# Side-chain swaps in a minibinder against a PPOX class enzyme

The target is a PPOX class putative F420-dependent enzyme from Chloroflexota.

Target sequence: MSLFNPDALALLQKPFIGRMAVVDFDGYPHSVPVWYMLDGDDLVITSFRDTRKVEYLRANPKGSIVVGGEDEVGIGYLIKGEFTVEDDLDWSWQRKITLLYEDPVTAEAHLAEWSQQPAVLIRLHPRKVVKVY

Starting binder sequence: MRKTKSVIDLFALYNPEKRDKAKELINSFVYSVDTDAPDDVVERKYNLALDFIKDNIADKHAQGQLVVMLAMYY

Computed backbone of the complex, before any changes:
């Protein structure tokens, strides 16, 4: 059974900017804006491989994403869980996610540059969903 | 060094007069990540690039895109 109720699923389909939090080496939150999409009950997030957030996730997979609170309804969710990091060697996930946020012409121009460096798919495996807006 | 043309081009689409300064600040931040600079150095350079984007891009949708694209390197 999904942790997401129908309202949460509907919200997560929208191209909101996610606020992703991971734990840095000093034990403090490192929080950055991200693009995401649903893949079943997981959230998948674009990232280059060689970033601080990926280094932190390799040491501690626990974290969260906050989505919502951006429209006039004002509802949003904190989604806690564990992140996994996997290679996206053919850039297929990066392309899918980017096309949710950018028109196809802009997205393909950006992907042509971005694909010249290693990317990872960051996957949040949800453990708890909390309404916070 | 990782390529930053897309974020610089998007910035320059909305503020072509400030392209060179945006390039300088964005590349300085990205370089600090690539060379594993101390956290406080990376944070300061990120904030300089971020603040420059926010101060010079009035279109809120474009600003949001640029902020996420900058954070892709962090």

All structures and effects described here are a model's predictions, plausible but unverified by measurement.

## Mutant 1: S32G, D39W, Y74L

The starting binder is our first reference, the best design so far. Its S32 grazes target R52, and its D39 forms a salt bridge with that arginine. Its terminal Y74 rests against target H30 and R52 and makes backbone hydrogen bonds with R52 and K53.

Predicted binding is greatly reduced. The mutant cannot be placed reliably on the target, so its contacts are unknown. Leucine may be a poor substitute for the broad tyrosine ring, but any of the swaps could contribute.

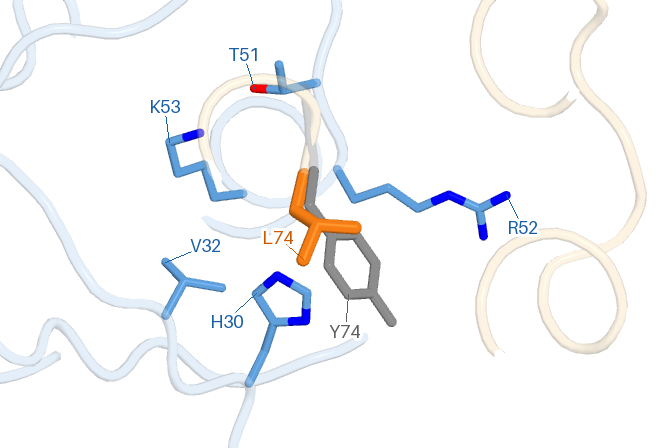
Binder Y74L beside target H30, R52 and K53, with the old side chain gray, the new one orange and target residues blue. Dashes in these pictures mark polar contacts in a single prediction; the text counts only contacts that most of the models share.

## Mutant 2: S6G, Y46F, A71L

Binder S6 lies against target H110 and hydrogen-bonds to E113. Binder Y46 brushes target P33, while A71 sits against that proline and bonds through its backbone to target K53.

The combination is predicted to be severely damaging, and no dependable complex emerges. Leucine may be too bulky for the alanine's place, and glycine could loosen the first helix.

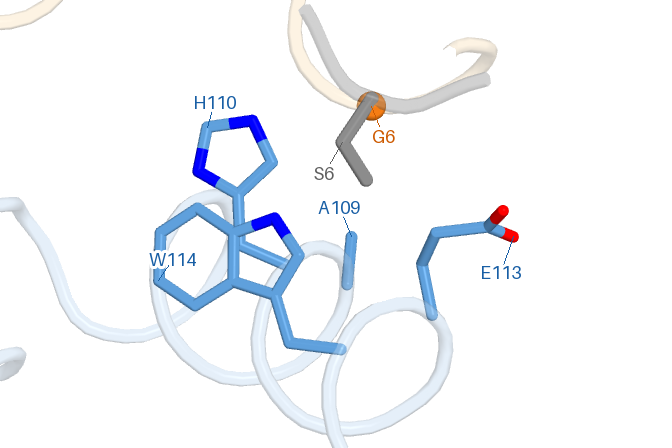
Binder S6G with target A109, H110, E113 and W114.

## Mutant 3: D39K, V68T

Binder D39 pairs with target R52 and lies near the like-charged target D26. V68, on the binder's fourth helix, nestles against target I17, P33, V34 and W35.

Predicted binding is reduced, with the binder's position left uncertain. Threonine keeps valine's shape but brings a hydroxyl to a nonpolar patch, which is probably costly. Lysine may also repel target R52.

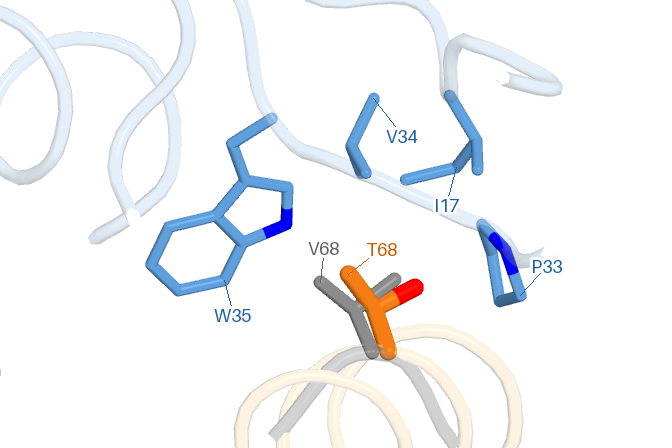
Binder V68T with target I17, P33, V34 and W35.

## Mutant 4: V33S, V42E, V68I

Three binder valines change. V33 skims target D50, V42 leans on target R52, and V68 occupies the target patch around I17 and W35.

These swaps are predicted to be highly damaging. There is no trustworthy arrangement to inspect, but isoleucine's extra carbon might crowd the patch, or glutamate might spoil the nonpolar contact at position 42.

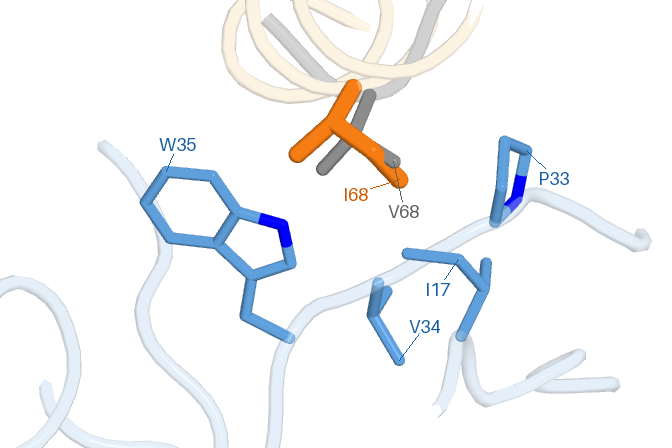
Binder V68I with target I17, P33, V34 and W35.

## Mutant 5: K3T, M69D

Binder K3 has only glancing contact with target E113 and Q117, whereas binder M69 lies against the rings of target H110 and W114.

Here predicted binding is sharply reduced, and the model finds no convincing placement. M69D is the likelier cause, because a short, charged aspartate is poorly suited to covering aromatic rings. Its effect is not separated from that of K3T, however.

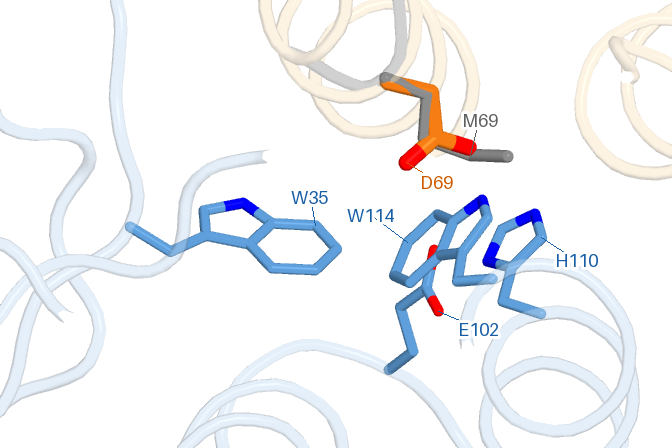
Binder M69D with target W35, E102, H110 and W114.

## Mutant 6: K3Y, A37Q, Y73L

Binder K3 just reaches target E113 and Q117. The backbone of binder A37 hydrogen-bonds to target R52, and binder Y73 presses against target F48.

The set is predicted to be very damaging, and its contacts cannot be assigned. Losing the aromatic partner of target F48 is one plausible cause, although the larger residues in the binder's loops could also interfere.

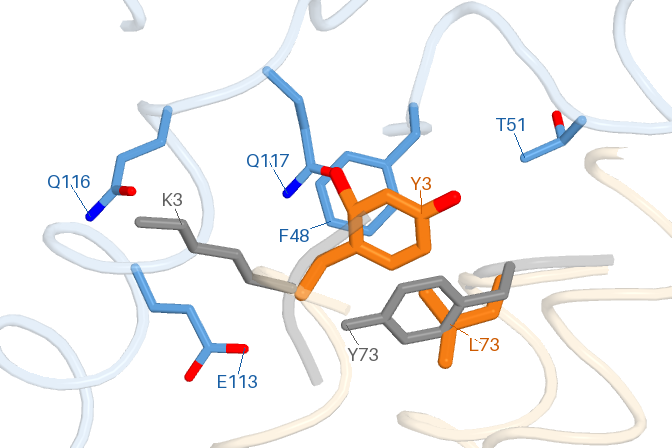
Binder Y73L and K3Y with target F48, T51, E113, Q116 and Q117.

## Mutant 7: D39N, V68L

Binder D39, the salt-bridge partner of target R52, becomes a neutral amide. Binder V68, seated on target I17, P33, V34 and W35, becomes leucine.

Predicted binding is strongly reduced, without a credible bound structure. Threonine, isoleucine and leucine at position 68 have each appeared in a poorer mutant. This suggests that the patch suits valine's size as well as its nonpolar character, though other swaps were always present.

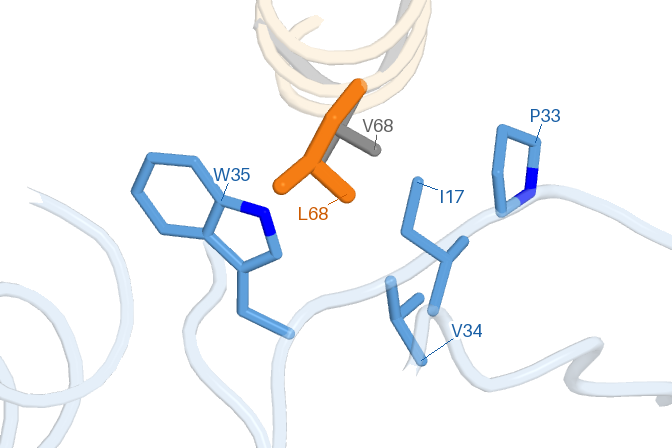
Binder V68L, laid onto the earlier design's pose, with target I17, P33, V34 and W35.

## Mutant 8: S32W, A37D

Both binder positions border target R52: S32 touches it lightly, and A37 offers it a backbone hydrogen bond.

The pair is predicted to be damaging, and the new geometry is unresolved. An acid near an arginine looks attractive, but aspartate might disturb the loop that presents the backbone. Tryptophan could also be too large for its site.

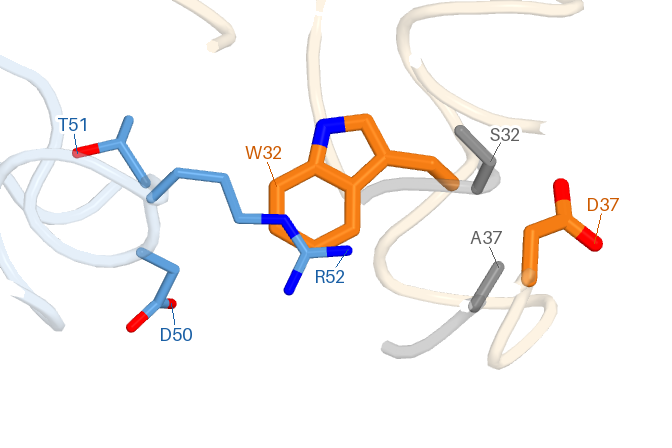
Binder S32W and A37D with target D50, T51 and R52.

## Mutant 9: R2M, Y74F

Binder R2 has no lasting contact with the target. Binder Y74, which lies against target H30 and R52 and bonds to the backbone of R52 and K53, loses only its hydroxyl.

Predicted binding is reduced by a wide margin, and no reliable placement remains. The hydroxyl may matter, or binder R2 may have an unseen role. The reference's contacts do not explain so large an effect.

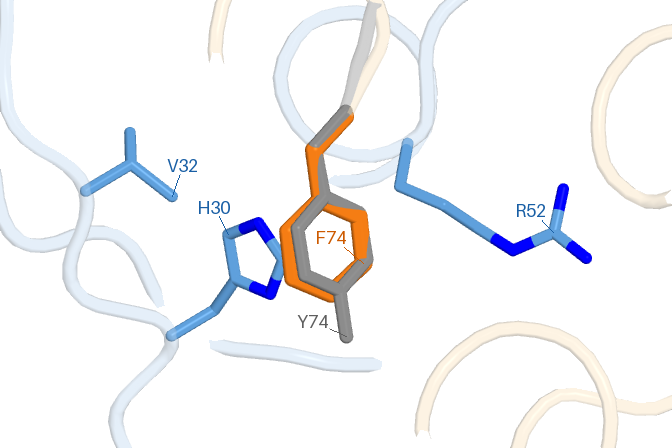
Binder Y74F with target H30, V32 and R52.

## Mutant 10: R2K, Y74E

Binder R2, without a steady partner, keeps its charge as lysine. Binder Y74 trades the ring that meets target H30 and R52 for an acid.

This pair is predicted to be severely damaging, leaving the complex ill defined. Glutamate probably cannot replace the ring's flat surface, even beside a positive target residue, but a contribution from R2K cannot be excluded.

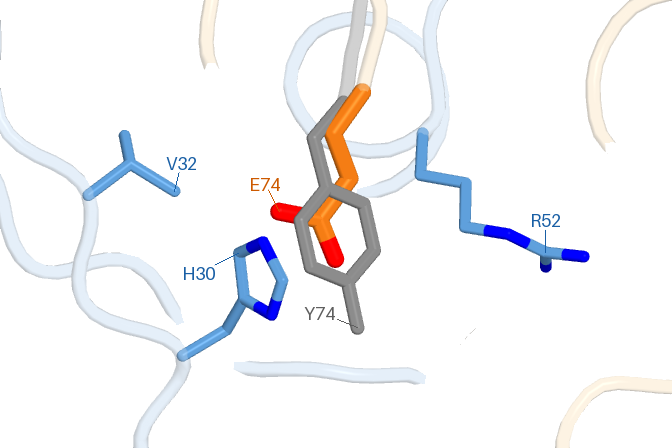
Binder Y74E with target H30, V32 and R52.

## Mutant 11: K5R, Y73N

Binder K5 hydrogen-bonds through its backbone to target E113, and binder Y73 rests on target F48.

With these swaps, predicted binding is reduced and the docking becomes uncertain. Arginine could in principle keep a backbone bond, so suspicion falls mainly on the small, polar asparagine, which offers little to a phenylalanine ring.

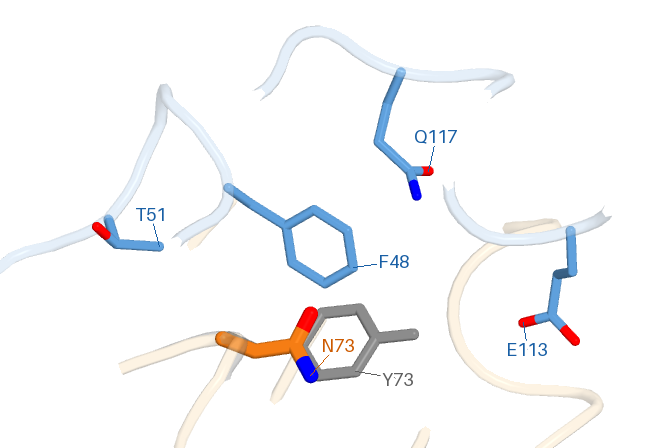
Binder Y73N with target F48, T51, E113 and Q117.

## Mutant 12: S6A, D39P, Q63A

Binder S6 contacts target H110 and bonds to E113 through both side chain and backbone. Binder D39 pairs with target R52, while binder Q63 has no regular partner.

The swaps are predicted to be tolerated, with no clear gain, so the reference stays. Binder A6 keeps the H110 contact and backbone bond, P39 only grazes target R52, and Y74 gains contact with target V32. Both the serine hydroxyl and this salt bridge appear dispensable, so losing the bridge is unlikely by itself to explain mutants 1, 3 and 7.

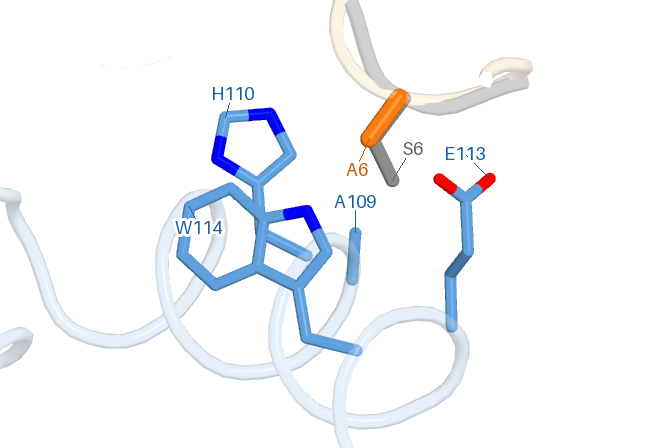
Binder S6A with target A109, H110, E113 and W114.

## Mutant 13: R2L, Y73F

Binder R2, which holds no steady contact, becomes leucine. Binder Y73, next to target F48, keeps its ring but loses its hydroxyl.

Predicted binding is greatly reduced, and the binder has no well-supported position. Ring contact alone does not account for this. Either the hydroxyl or R2 may matter, and every mutant that replaces R2 has fared much worse.

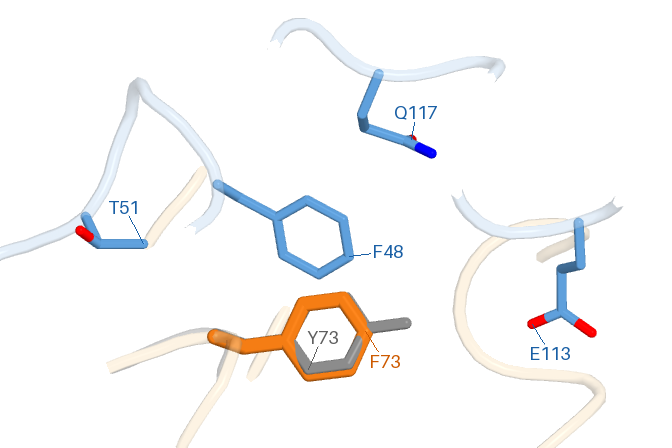
Binder Y73F with target F48, T51, E113 and Q117.

## Mutant 14: D36N, H61K

Binder D36 forms a salt bridge with target R52 but also sits near the negative target E55. Binder H61 does not consistently touch the target.

Predicted binding is essentially unchanged, and the swaps are not carried forward. Binder N36 only brushes target R52, while binder Q65 settles against target E102. Relief from repulsion may offset the lost attraction.

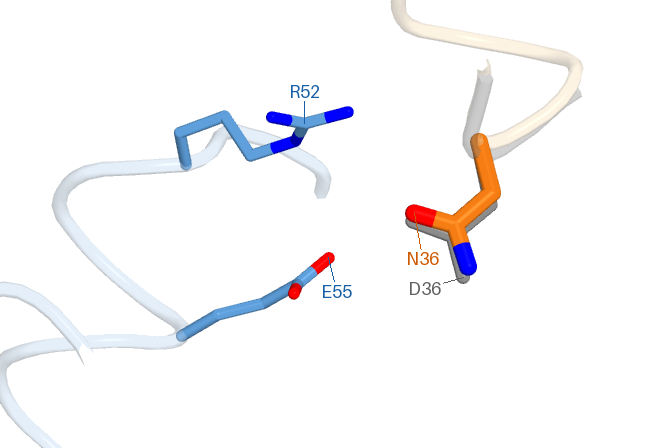
Binder D36N with target R52 and E55.

## Mutant 15: D36T, Q65R, M72I

In the reference, D36 pairs with target R52, Q65 hydrogen-bonds to target E102, and M72 lies against target F48 and W114.

Together the swaps are predicted to be highly damaging, and no new contacts can be trusted. Isoleucine branches close to the backbone and may fail to reach the rings as flexible methionine does. The other swaps could add to the loss.

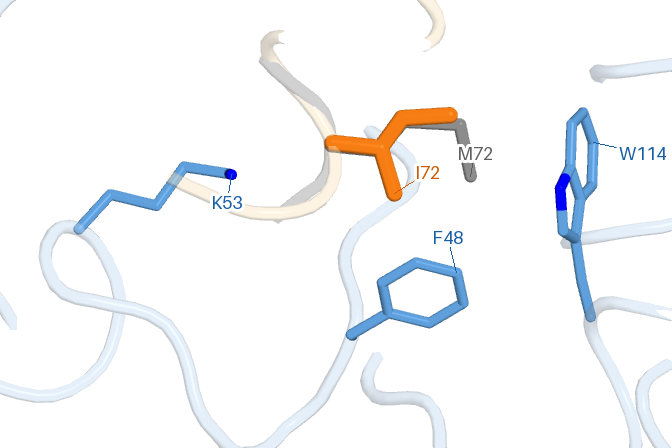
Binder M72I with target F48, K53 and W114.

## Mutant 16: D36E, M72I

Binder M72, the partner of target F48 and W114, again becomes isoleucine. This time binder D36, beside target R52, lengthens but keeps its charge.

Predicted binding is again sharply reduced, with no dependable complex. Since position 36 accepts asparagine, the shared M72I is the simplest explanation for both mutants, although it is never tested alone.

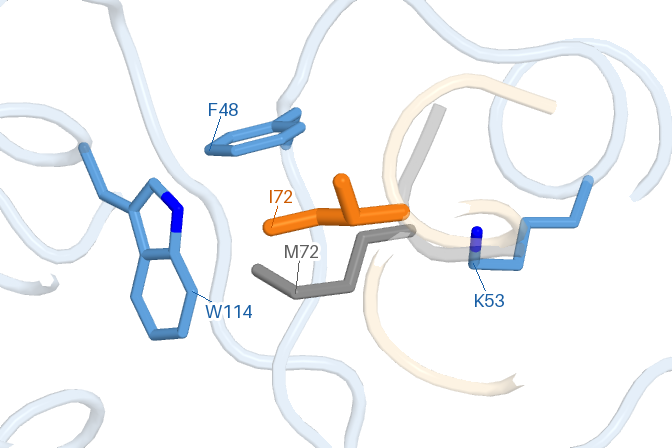
Binder M72I, laid onto the earlier design's pose, with target F48, K53 and W114.

## Mutant 17: S6A, K54L

Binder S6 meets target H110 and E113, while K54, on the binder's third helix, has no persistent target contact.

Predicted binding is improved, and this mutant becomes the reference. Binder A6 loses the side-chain bond to target E113 but keeps the backbone bond and the H110 contact. Binder A71 gains contact with target V32, and L54 has no steady partner. Alanine and leucine both favor helices and may steady the fold. S6A was also in the neutral mutant 12, so it cannot take the credit alone.

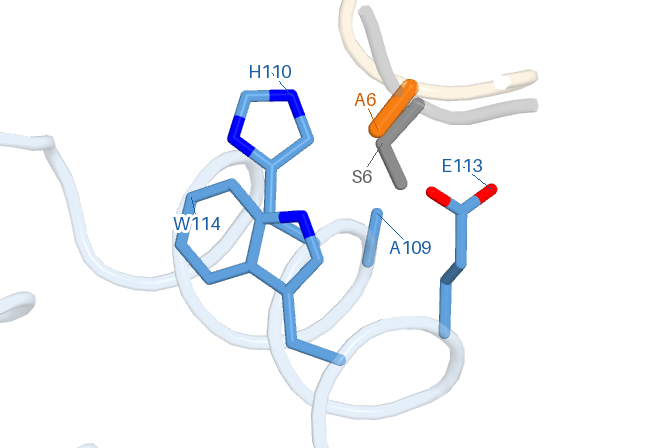
Binder S6A with target A109, H110, E113 and W114.

## Mutant 18: S28D, D36N, N47D

In the new reference, S28 and N47 lack stable target contacts. Binder D36 still bridges to target R52 while lying near target E55.

The combination is predicted to be strongly advantageous, and all three swaps join the reference. Binder N36 now hydrogen-bonds to target R52, plausibly holding it without repelling E55. Neither new aspartate steadily engages the target. Because D36N brought no gain in mutant 14, any benefit from it seems to depend on the surrounding sequence.

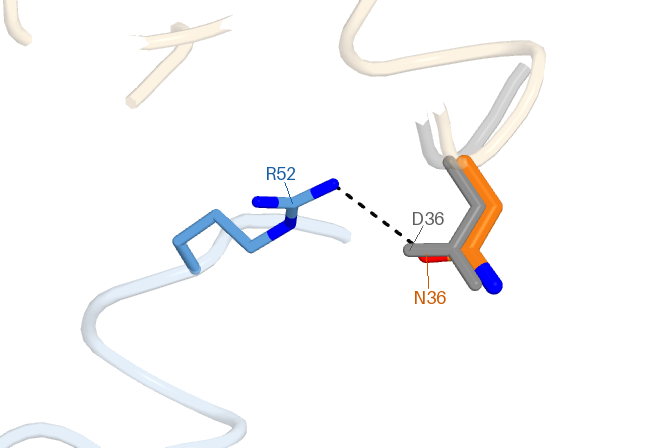
Binder D36N with target R52.

## Mutant 19: L50D, A58K

Binder L50 lies in the third helix and A58 in the following loop. Neither keeps a contact with the target.

Predicted binding is improved, and both swaps are kept. The new residues also lack steady target partners. Elsewhere, binder D39 gains a hydrogen bond to target Y56, and binder Y74 loses a backbone bond to target H30. The effect is presumably indirect, and these contacts do not clearly explain it.

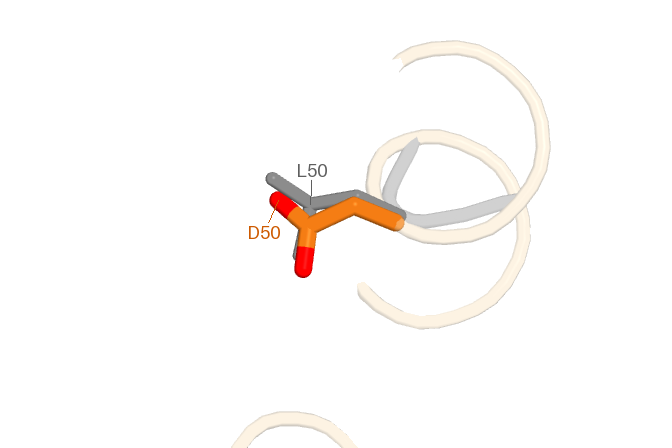
Binder L50D, with no target residue close enough to be drawn.

## What the predictions favor

Mutant 19 is the best design overall, carrying S6A, S28D, D36N, N47D, L50D, K54L and A58K. Its predicted binding is greatly improved over the start, and its interface is modelled with confidence.

Final binder sequence: MRKTKAVIDLFALYNPEKRDKAKELINDFVYSVDTNAPDDVVERKYDLADDFILDNIKDKHAQGQLVVMLAMYY

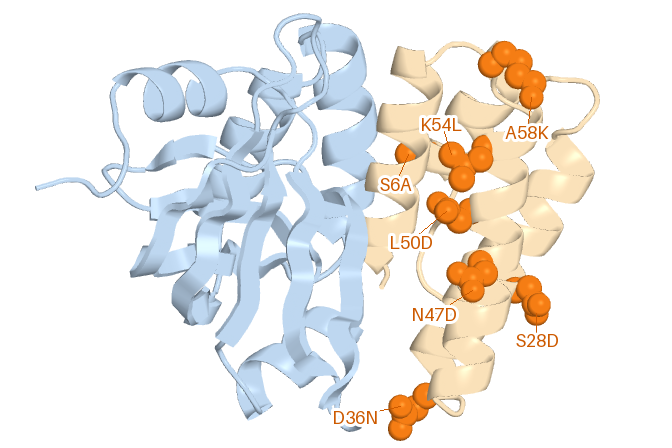
The final complex, with the target pale blue, the binder pale orange and side chains that differ from the start as orange spheres.

The predictions favor preserving the contact face of the binder's fourth helix and its C-terminus. This means valine at 68 for target I17, P33, V34 and W35, methionine at 69 for target H110 and W114, and methionine at 72 for target F48 and W114. A small alanine at 71 fits against target V32 and P33. Tyrosines at 73 and 74 meet target F48 and the H30, R52 and K53 region, respectively.

Around target R52, the favored binder offers a neutral N36, the backbone of A37 and a nonpolar V42, with the D39 salt bridge apparently optional. At the binder's N-terminus, the backbones of K5 and A6 hold target E113. Binder R2 seems worth keeping, since it hydrogen-bonds to target D50 and Q117 in the final model.

Because the swaps come in groups, these preferences remain inferences. The predictions argue against adding charge, bulk or different branching to the fourth helix's nonpolar face, and against replacing its terminal tyrosines, even with phenylalanine. They favor leaving that core intact while adjusting the rim of the interface and positions outside it.